Scientist: A single tryptophan marks this site, on a helix it shares with tyrosines, an isoleucine and a lysine. The target is the HTH TFE/IIEalpha-type domain of transcription factor E from Pyrobaculum aerophilum.

Target sequence: MKDVYLYIVEKSVAWEFDSPEYGRLARKVAEMLYERKEDLTDDRIAILLNISTAETRRILQYLMRLNLVGVKKRTTEDYRIEYTWYVDDEIIK

Starting nanobody: QVQLVESGGGLVQAGGSLRLSCTASGRTFSRRFYAWFRQAPGKEREFLATVDPYSGSAYYMDSVKGRFTISRDKGKNTVYLQMDSLKPEDTAVYYCTAIGVGPGLTFYWGQGTQVTVSS

Computed backbone of the complex, before any changes:
Amino acid sequence: MKDVYLYIVEKSVAWEFDSPEYGRLARKVAEMLYERKEDLTDDRIAILLNISTAETRRILQYLMRLNLVGVKKRTTEDYRIEYTWYVDDEIIK
Amino acid sequence: QVQLVESGGGLVQAGGSLRLSCTASGRTFSRRFYAWFRQAPGKEREFLATVDPYSGSAYYMDSVKGRFTISRDKGKNTVYLQMDSLKPEDTAVYYCTAIGVGPGLTFYWGQGTQVTVSS
Repeated sequence: MKDVYLYIVEKSVAWEFDSPEYGRLARKVAEMLYERKEDLTDDRIAILLNISTAETRRILQYLMRLNLVGVKKRTTEDYRIEYTWYVDDEIIK
Repeated sequence: QVQLVESGGGLVQAGGSLRLSCTASGRTFSRRFYAWFRQAPGKEREFLATVDPYSGSAYYMDSVKGRFTISRDKGKNTVYLQMDSLKPEDTAVYYCTAIGVGPGLTFYWGQGTQVTVSS
């Protein structure tokens, strides 16, 4: 299931953005979220993949519209709202 | 909403070839991936290959790469799996699936076709 999910992410993004490079980046984003089993902010994802936050947000927003990634909202100790992104078995099942 | 019928399974000697067919009926989806899976007795269902609805490119798992070829006849809504250099380890029920994208992934499964490879 993981392999077919990652392939679909790659090809769907590549087609939507008319960019094979964005497709490959989207696959890496999804794979990282799947394999790390932890929720990450877009800034953290961007750092770990050495890409811009703008690229990361564009990918995550598109995948969220397809329900191919999940997002959680939390309030930090200093009362700021933070969004974290994830992939779990319910998304790819 | 989508129905899939596999055919072409059977008994074949090791080293032989078979061609499986999968005909889809029902509504066409704009982002429909077709894939082949198999399930051997006592094992989990295994993904084998898929074809990209946008470019028609194919992707293969290492276990079948170079031996299996997935293809699509868009005029007949039919997907094929050409299986060459068959091994006894390829003995399984083979499933065709159509995969709808958005919202989430929706898998439509065929009933399966038996492939038996004798040594």

Numbering runs sequentially along each chain, with no antibody scheme. Where does the nanobody sit?

Colleague: Its CDR2 lies along the target's Tyr7, Lys11 and Trp15, CDR3 reaches Ile8 and the stretch from Leu66 to Leu68, and framework residues cover the target's N-terminus. All structures and outcomes here come from prediction, with nothing measured in a lab.

Scientist: What does A58T do in CDR2?

Colleague: The candidate ranks about the same as the starting design, which remains our reference. Alanine and threonine both only graze the target's Tyr7, so the added hydroxyl and methyl seem to find little to do.

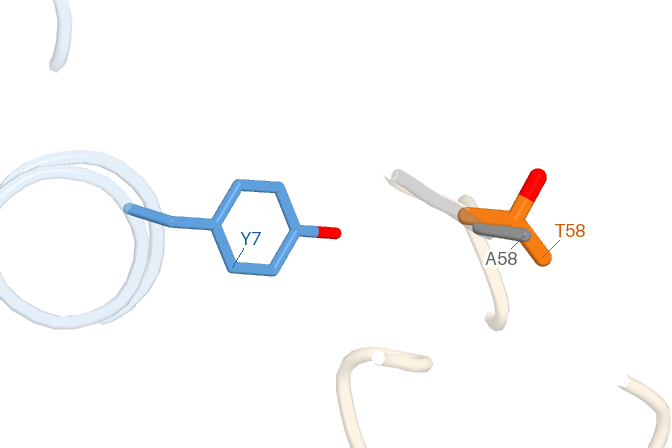
A58T near the target's Tyr7, with the old side chain gray, the new one orange and target residues blue. Dashes in these pictures mark polar contacts in a single prediction; the discussion ignores those that don't recur across predictions.

Scientist: And G104D in CDR3?

Colleague: Predicted binding is weaker. Gly104 makes a backbone-to-backbone hydrogen bond with the target's Leu66, whereas aspartate just brushes Leu66 and Asn67. The binder's Leu105 also loses the target's Tyr5 and Ile8. Glycine's small size and flexibility probably let this loop lie close.

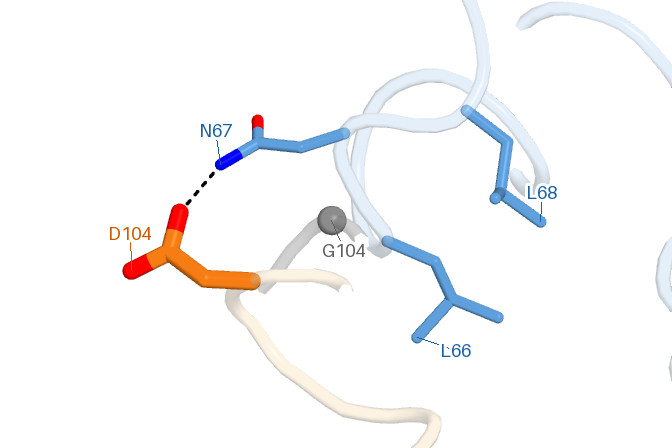
G104D with the target's Leu66, Asn67 and Leu68.

Scientist: What about I99F, also in CDR3?

Colleague: It ranks far worse. Ile99 rests against the target's Ile8, but with phenylalanine the complex cannot be placed reliably. There are no new contacts to read, though a rigid ring may be too bulky here.

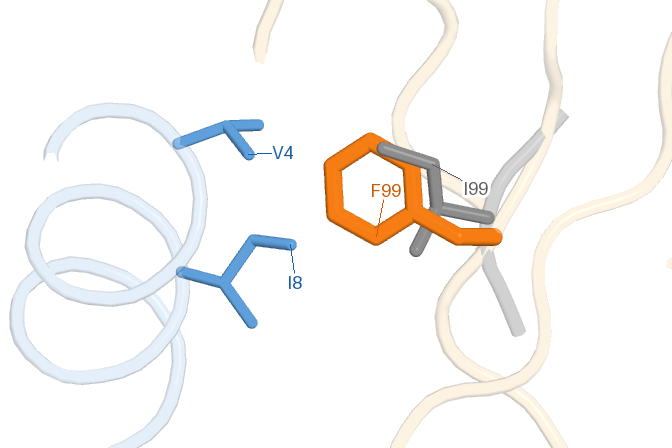
I99F laid onto the earlier pose, with the target's Val4 and Ile8.

Scientist: How does D52M in CDR2 fare?

Colleague: The modelled interaction gets weaker. Asp52 lies against the target's Tyr7 and Lys11, while methionine meets Ser12 instead. The binder's Phe33 and Tyr54 lose Lys11 too, suggesting that a short acidic side chain helps settle the binder around that lysine.

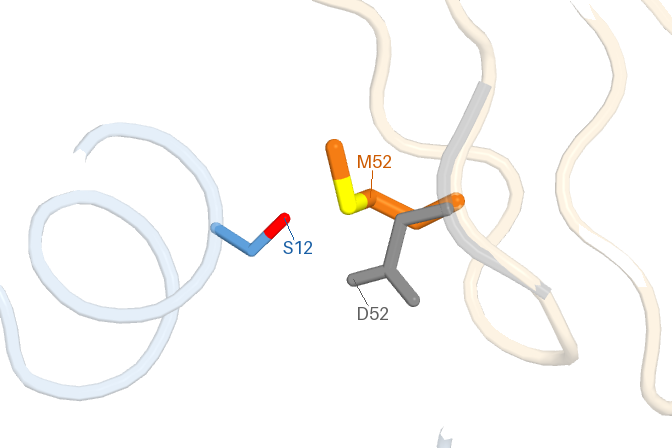
D52M beside the target's Ser12, with the old binder laid onto the new pose.

Scientist: Suppose A58I in CDR2 and G104R in CDR3 come together?

Colleague: The pair is expected to hurt. Ile58 still only skims the target's Tyr7. Arg104 gains a salt bridge and a hydrogen bond with the target's Glu90, but the backbone bond to Leu66 goes, and the binder's Leu105 leaves Tyr5. The two effects can't be separated, although both replacements of Gly104 show those same losses.

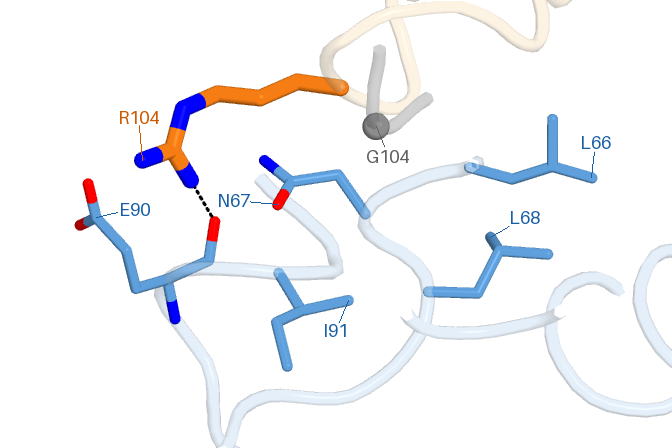
G104R with the target's Leu66, Asn67, Leu68, Glu90 and Ile91.

Scientist: What happens with F107E in CDR3?

Colleague: Predicted binding is much weaker. Phe107 covers the target's Met1, and glutamate finds no lasting partner. The binder's Phe47 and Met61 also lose the target's Asp3, and its Val101 loses Ile8. A charged group is probably a poor stand-in for a ring against methionine's greasy side chain.

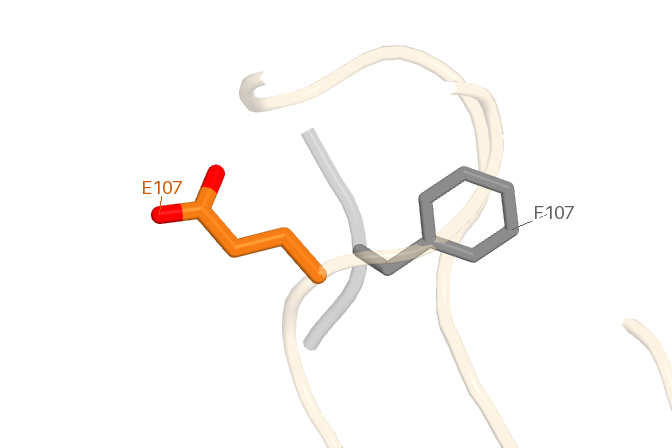
F107E, with the old binder laid onto the new pose and no target residue close enough to draw.

Scientist: And F33V in CDR1?

Colleague: That candidate ranks far worse. Phe33 spans the target's Tyr7, Ile8 and Lys11, and with valine no dependable binding arrangement emerges. Valine is hydrophobic too, but presumably too short to bridge those residues.

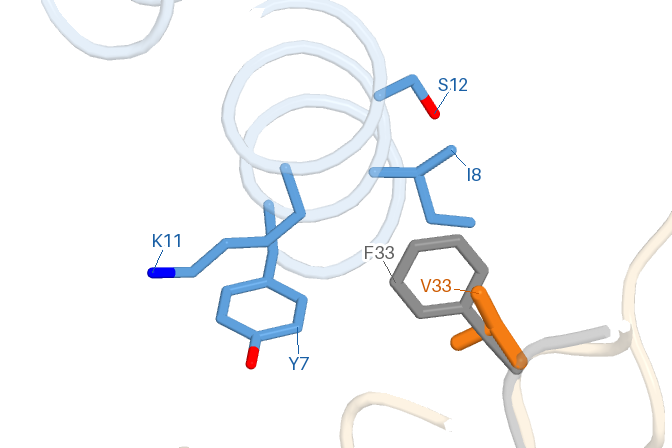
F33V laid onto the earlier pose, with the target's Tyr7, Ile8, Lys11 and Ser12.

Scientist: What does R31L do in the same loop?

Colleague: It is expected to hurt. Arg31 grazes the target's Trp15, and leucine holds no steady contact. The binder's Tyr54 slips off the target's Lys11, though Asp52 and Ser57 gain hydrogen bonds to the target. These mixed changes don't clearly explain the result.

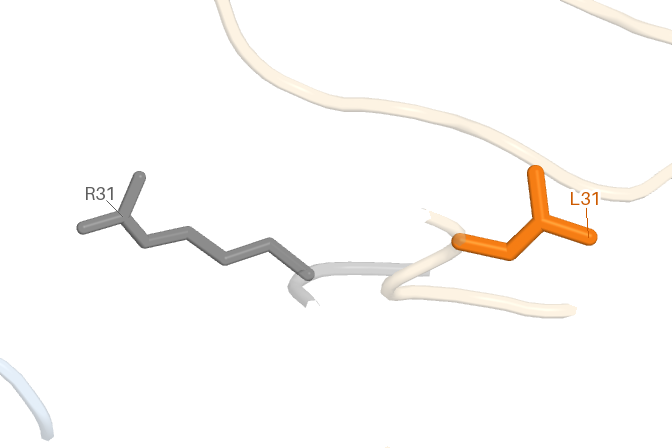
R31L, with the old binder laid onto the new pose and no target residue within drawing range.

Scientist: How about Y54P in CDR2 with L105A in CDR3?

Colleague: Together they rank far worse. Tyr54 ordinarily lies against the target's Lys11 and Trp15, and Leu105 nestles among Tyr5, Ile8 and Leu68. The candidate's placement is too uncertain to interpret. Both substitutions remove contact surface, and proline also constrains the backbone, so either could be responsible.

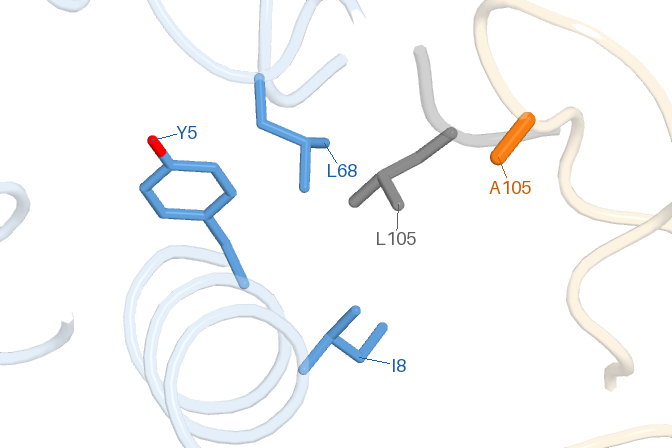
L105A laid onto the earlier pose, with the target's Tyr5, Ile8 and Leu68.

Scientist: And F33W in CDR1 with T50R in CDR2?

Colleague: The modelled interaction gets much weaker. Phe33 and Thr50 both contact the target's Tyr7, and with both enlarged there is no trustworthy model of the complex. Crowding is plausible, as is repulsion between arginine and the target's Lys11, but neither substitution can be singled out.

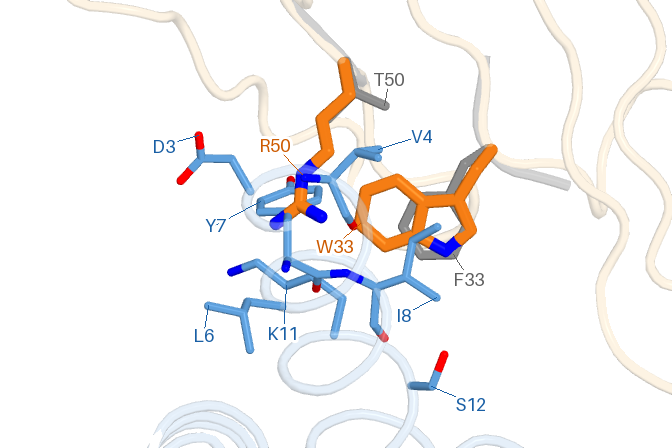
F33W and T50R laid onto the earlier pose, with target residues including Tyr7, Ile8 and Lys11.

Scientist: What comes of S55D in CDR2?

Colleague: Predicted binding is stronger, and this candidate becomes the reference. Ser55 has no steady partner, whereas aspartate forms a salt bridge with the target's Lys11. The binder's Asp52 gives up Tyr7 and bridges to that lysine too, while Tyr54 gains a hydrogen bond to the target's Ser12. Two carboxylates around one positive charge seem to suit this spot.

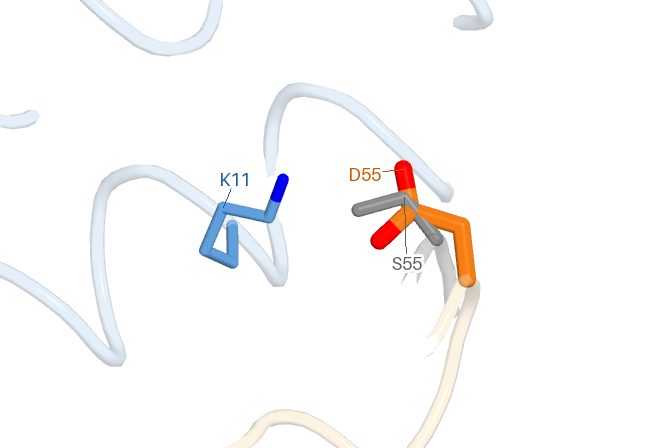
S55D with the target's Lys11.

Scientist: With Asp55 in place, what about L105V in CDR3?

Colleague: It ranks worse than the reference. Leucine's contacts with the target's Tyr5, Ile8 and Leu68 vanish, and Val105 makes a backbone hydrogen bond with Ile91 instead. One carbon shorter, valine probably cannot fill that hydrophobic patch.

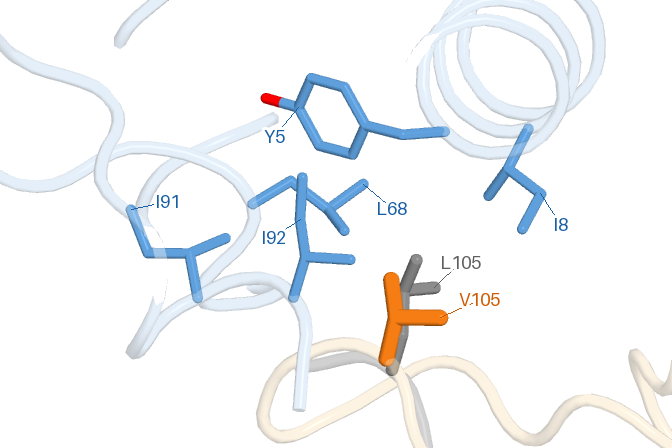
L105V with the target's Tyr5, Ile8, Leu68, Ile91 and Ile92.

Scientist: What if Y34M in CDR1 accompanies P103R in CDR3?

Colleague: The pair is expected to help, and both join Asp55 in the reference. Neither tyrosine nor methionine at position 34 steadily touches the target. Pro103 leans on the target's Asn67, while arginine only brushes Leu66 and Asn67. The contacts don't account for the gain, and neither substitution can take the credit alone.

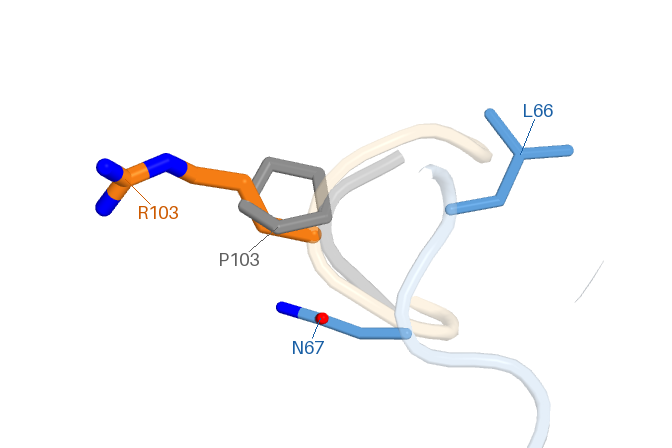
P103R with the target's Leu66 and Asn67.

Scientist: From there, how do Y54S in CDR2 and R103G in CDR3 fare together?

Colleague: The modelled interaction gets weaker. Tyr54 contacts the target's Lys11, Ser12 and Trp15, while serine keeps only Trp15, with a hydrogen bond to it. Gly103 makes backbone hydrogen bonds with the target's Leu66 and Lys93, and the binder's Leu105 adds others with Ile91 and Lys93. More hydrogen bonds evidently don't guarantee a better ranking.

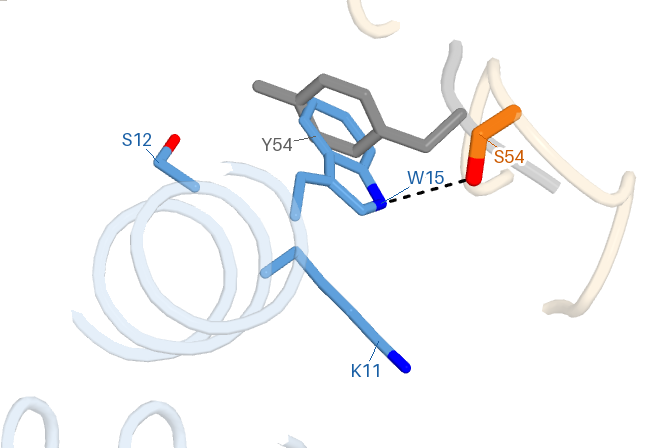
Y54S in the paired candidate, with the target's Lys11, Ser12 and Trp15.

Scientist: And Y54S alone, keeping Arg103?

Colleague: That ranks worse as well. Here serine has no stable target contact, and a new backbone bond between the binder's Leu105 and the target's Ile91 doesn't compensate. Serine retains a hydroxyl, so the tyrosine ring's reach and broad surface are probably what count.

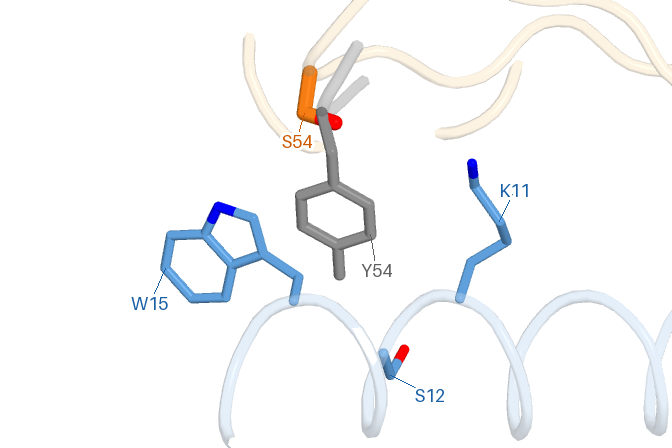
Y54S alone, with the target's Lys11, Ser12 and Trp15.

Scientist: What does A58T do in this reference?

Colleague: Here it ranks better and is carried forward. Thr58 only grazes the target's Tyr7, just as alanine does, so the contacts offer no explanation. Since it leaves the starting design's ranking about level, its effect may depend on the other substitutions.

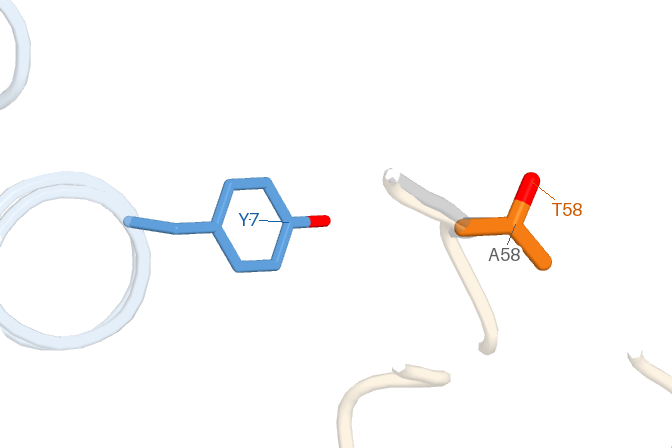
A58T in the updated binder, with the target's Tyr7.

Scientist: And T28A in CDR1?

Colleague: Predicted binding is essentially unchanged, so the reference keeps Thr28. Neither residue has a steady contact with the target, which fits a position outside the interface.

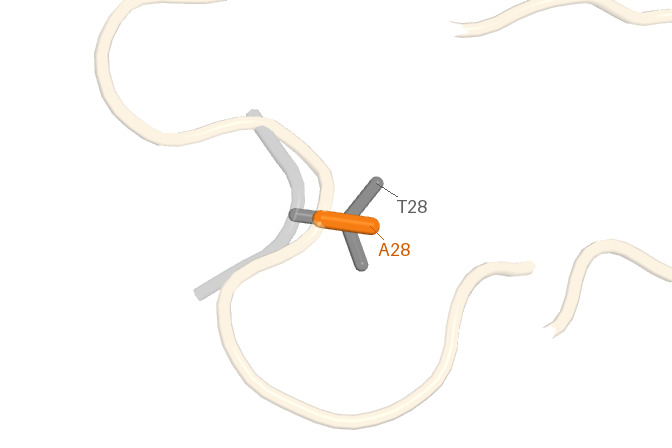
T28A, with no target residue near enough to draw.

Scientist: Which design comes out best overall?

Colleague: The one carrying Y34M, S55D, A58T and P103R. It ranks far better than the start, and its interface is predicted with confidence.

Final sequence: QVQLVESGGGLVQAGGSLRLSCTASGRTFSRRFMAWFRQAPGKEREFLATVDPYDGSTYYMDSVKGRFTISRDKGKNTVYLQMDSLKPEDTAVYYCTAIGVGRGLTFYWGQGTQVTVSS

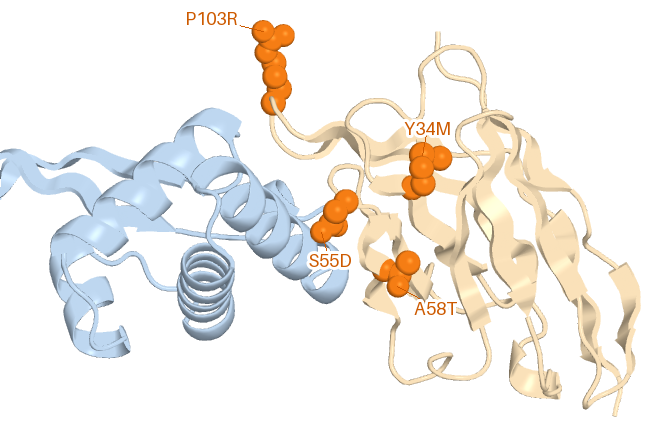
The whole final complex, with the target pale blue, the binder pale orange and side chains that differ from the start as orange spheres.

Scientist: So what does this target want from a binder?

Colleague: The predictions favor hydrophobic side chains of matching size around the target's Ile8, supplied by the binder's Phe33, Ile99, Val101 and Leu105. They favor an aromatic Phe107 over the target's Met1, alongside the framework's Phe37 and Trp109. At the target's Lys11 they favor acidic partners, Asp52 and Asp55, with the ring of Tyr54 extending to Trp15. Gly104 appears suited to holding the CDR3 backbone against the target's Leu66. Met34, Thr58 and Arg103 belong to the best design, though their contacts don't show why.

The predictions argue against shrinking positions 33, 54 or 105, putting a ring at 99, enlarging 33 and 50 together, swapping Arg31 for leucine, or placing a charge at 104 or 107. Added polar contacts look most useful when the existing hydrophobic fit survives.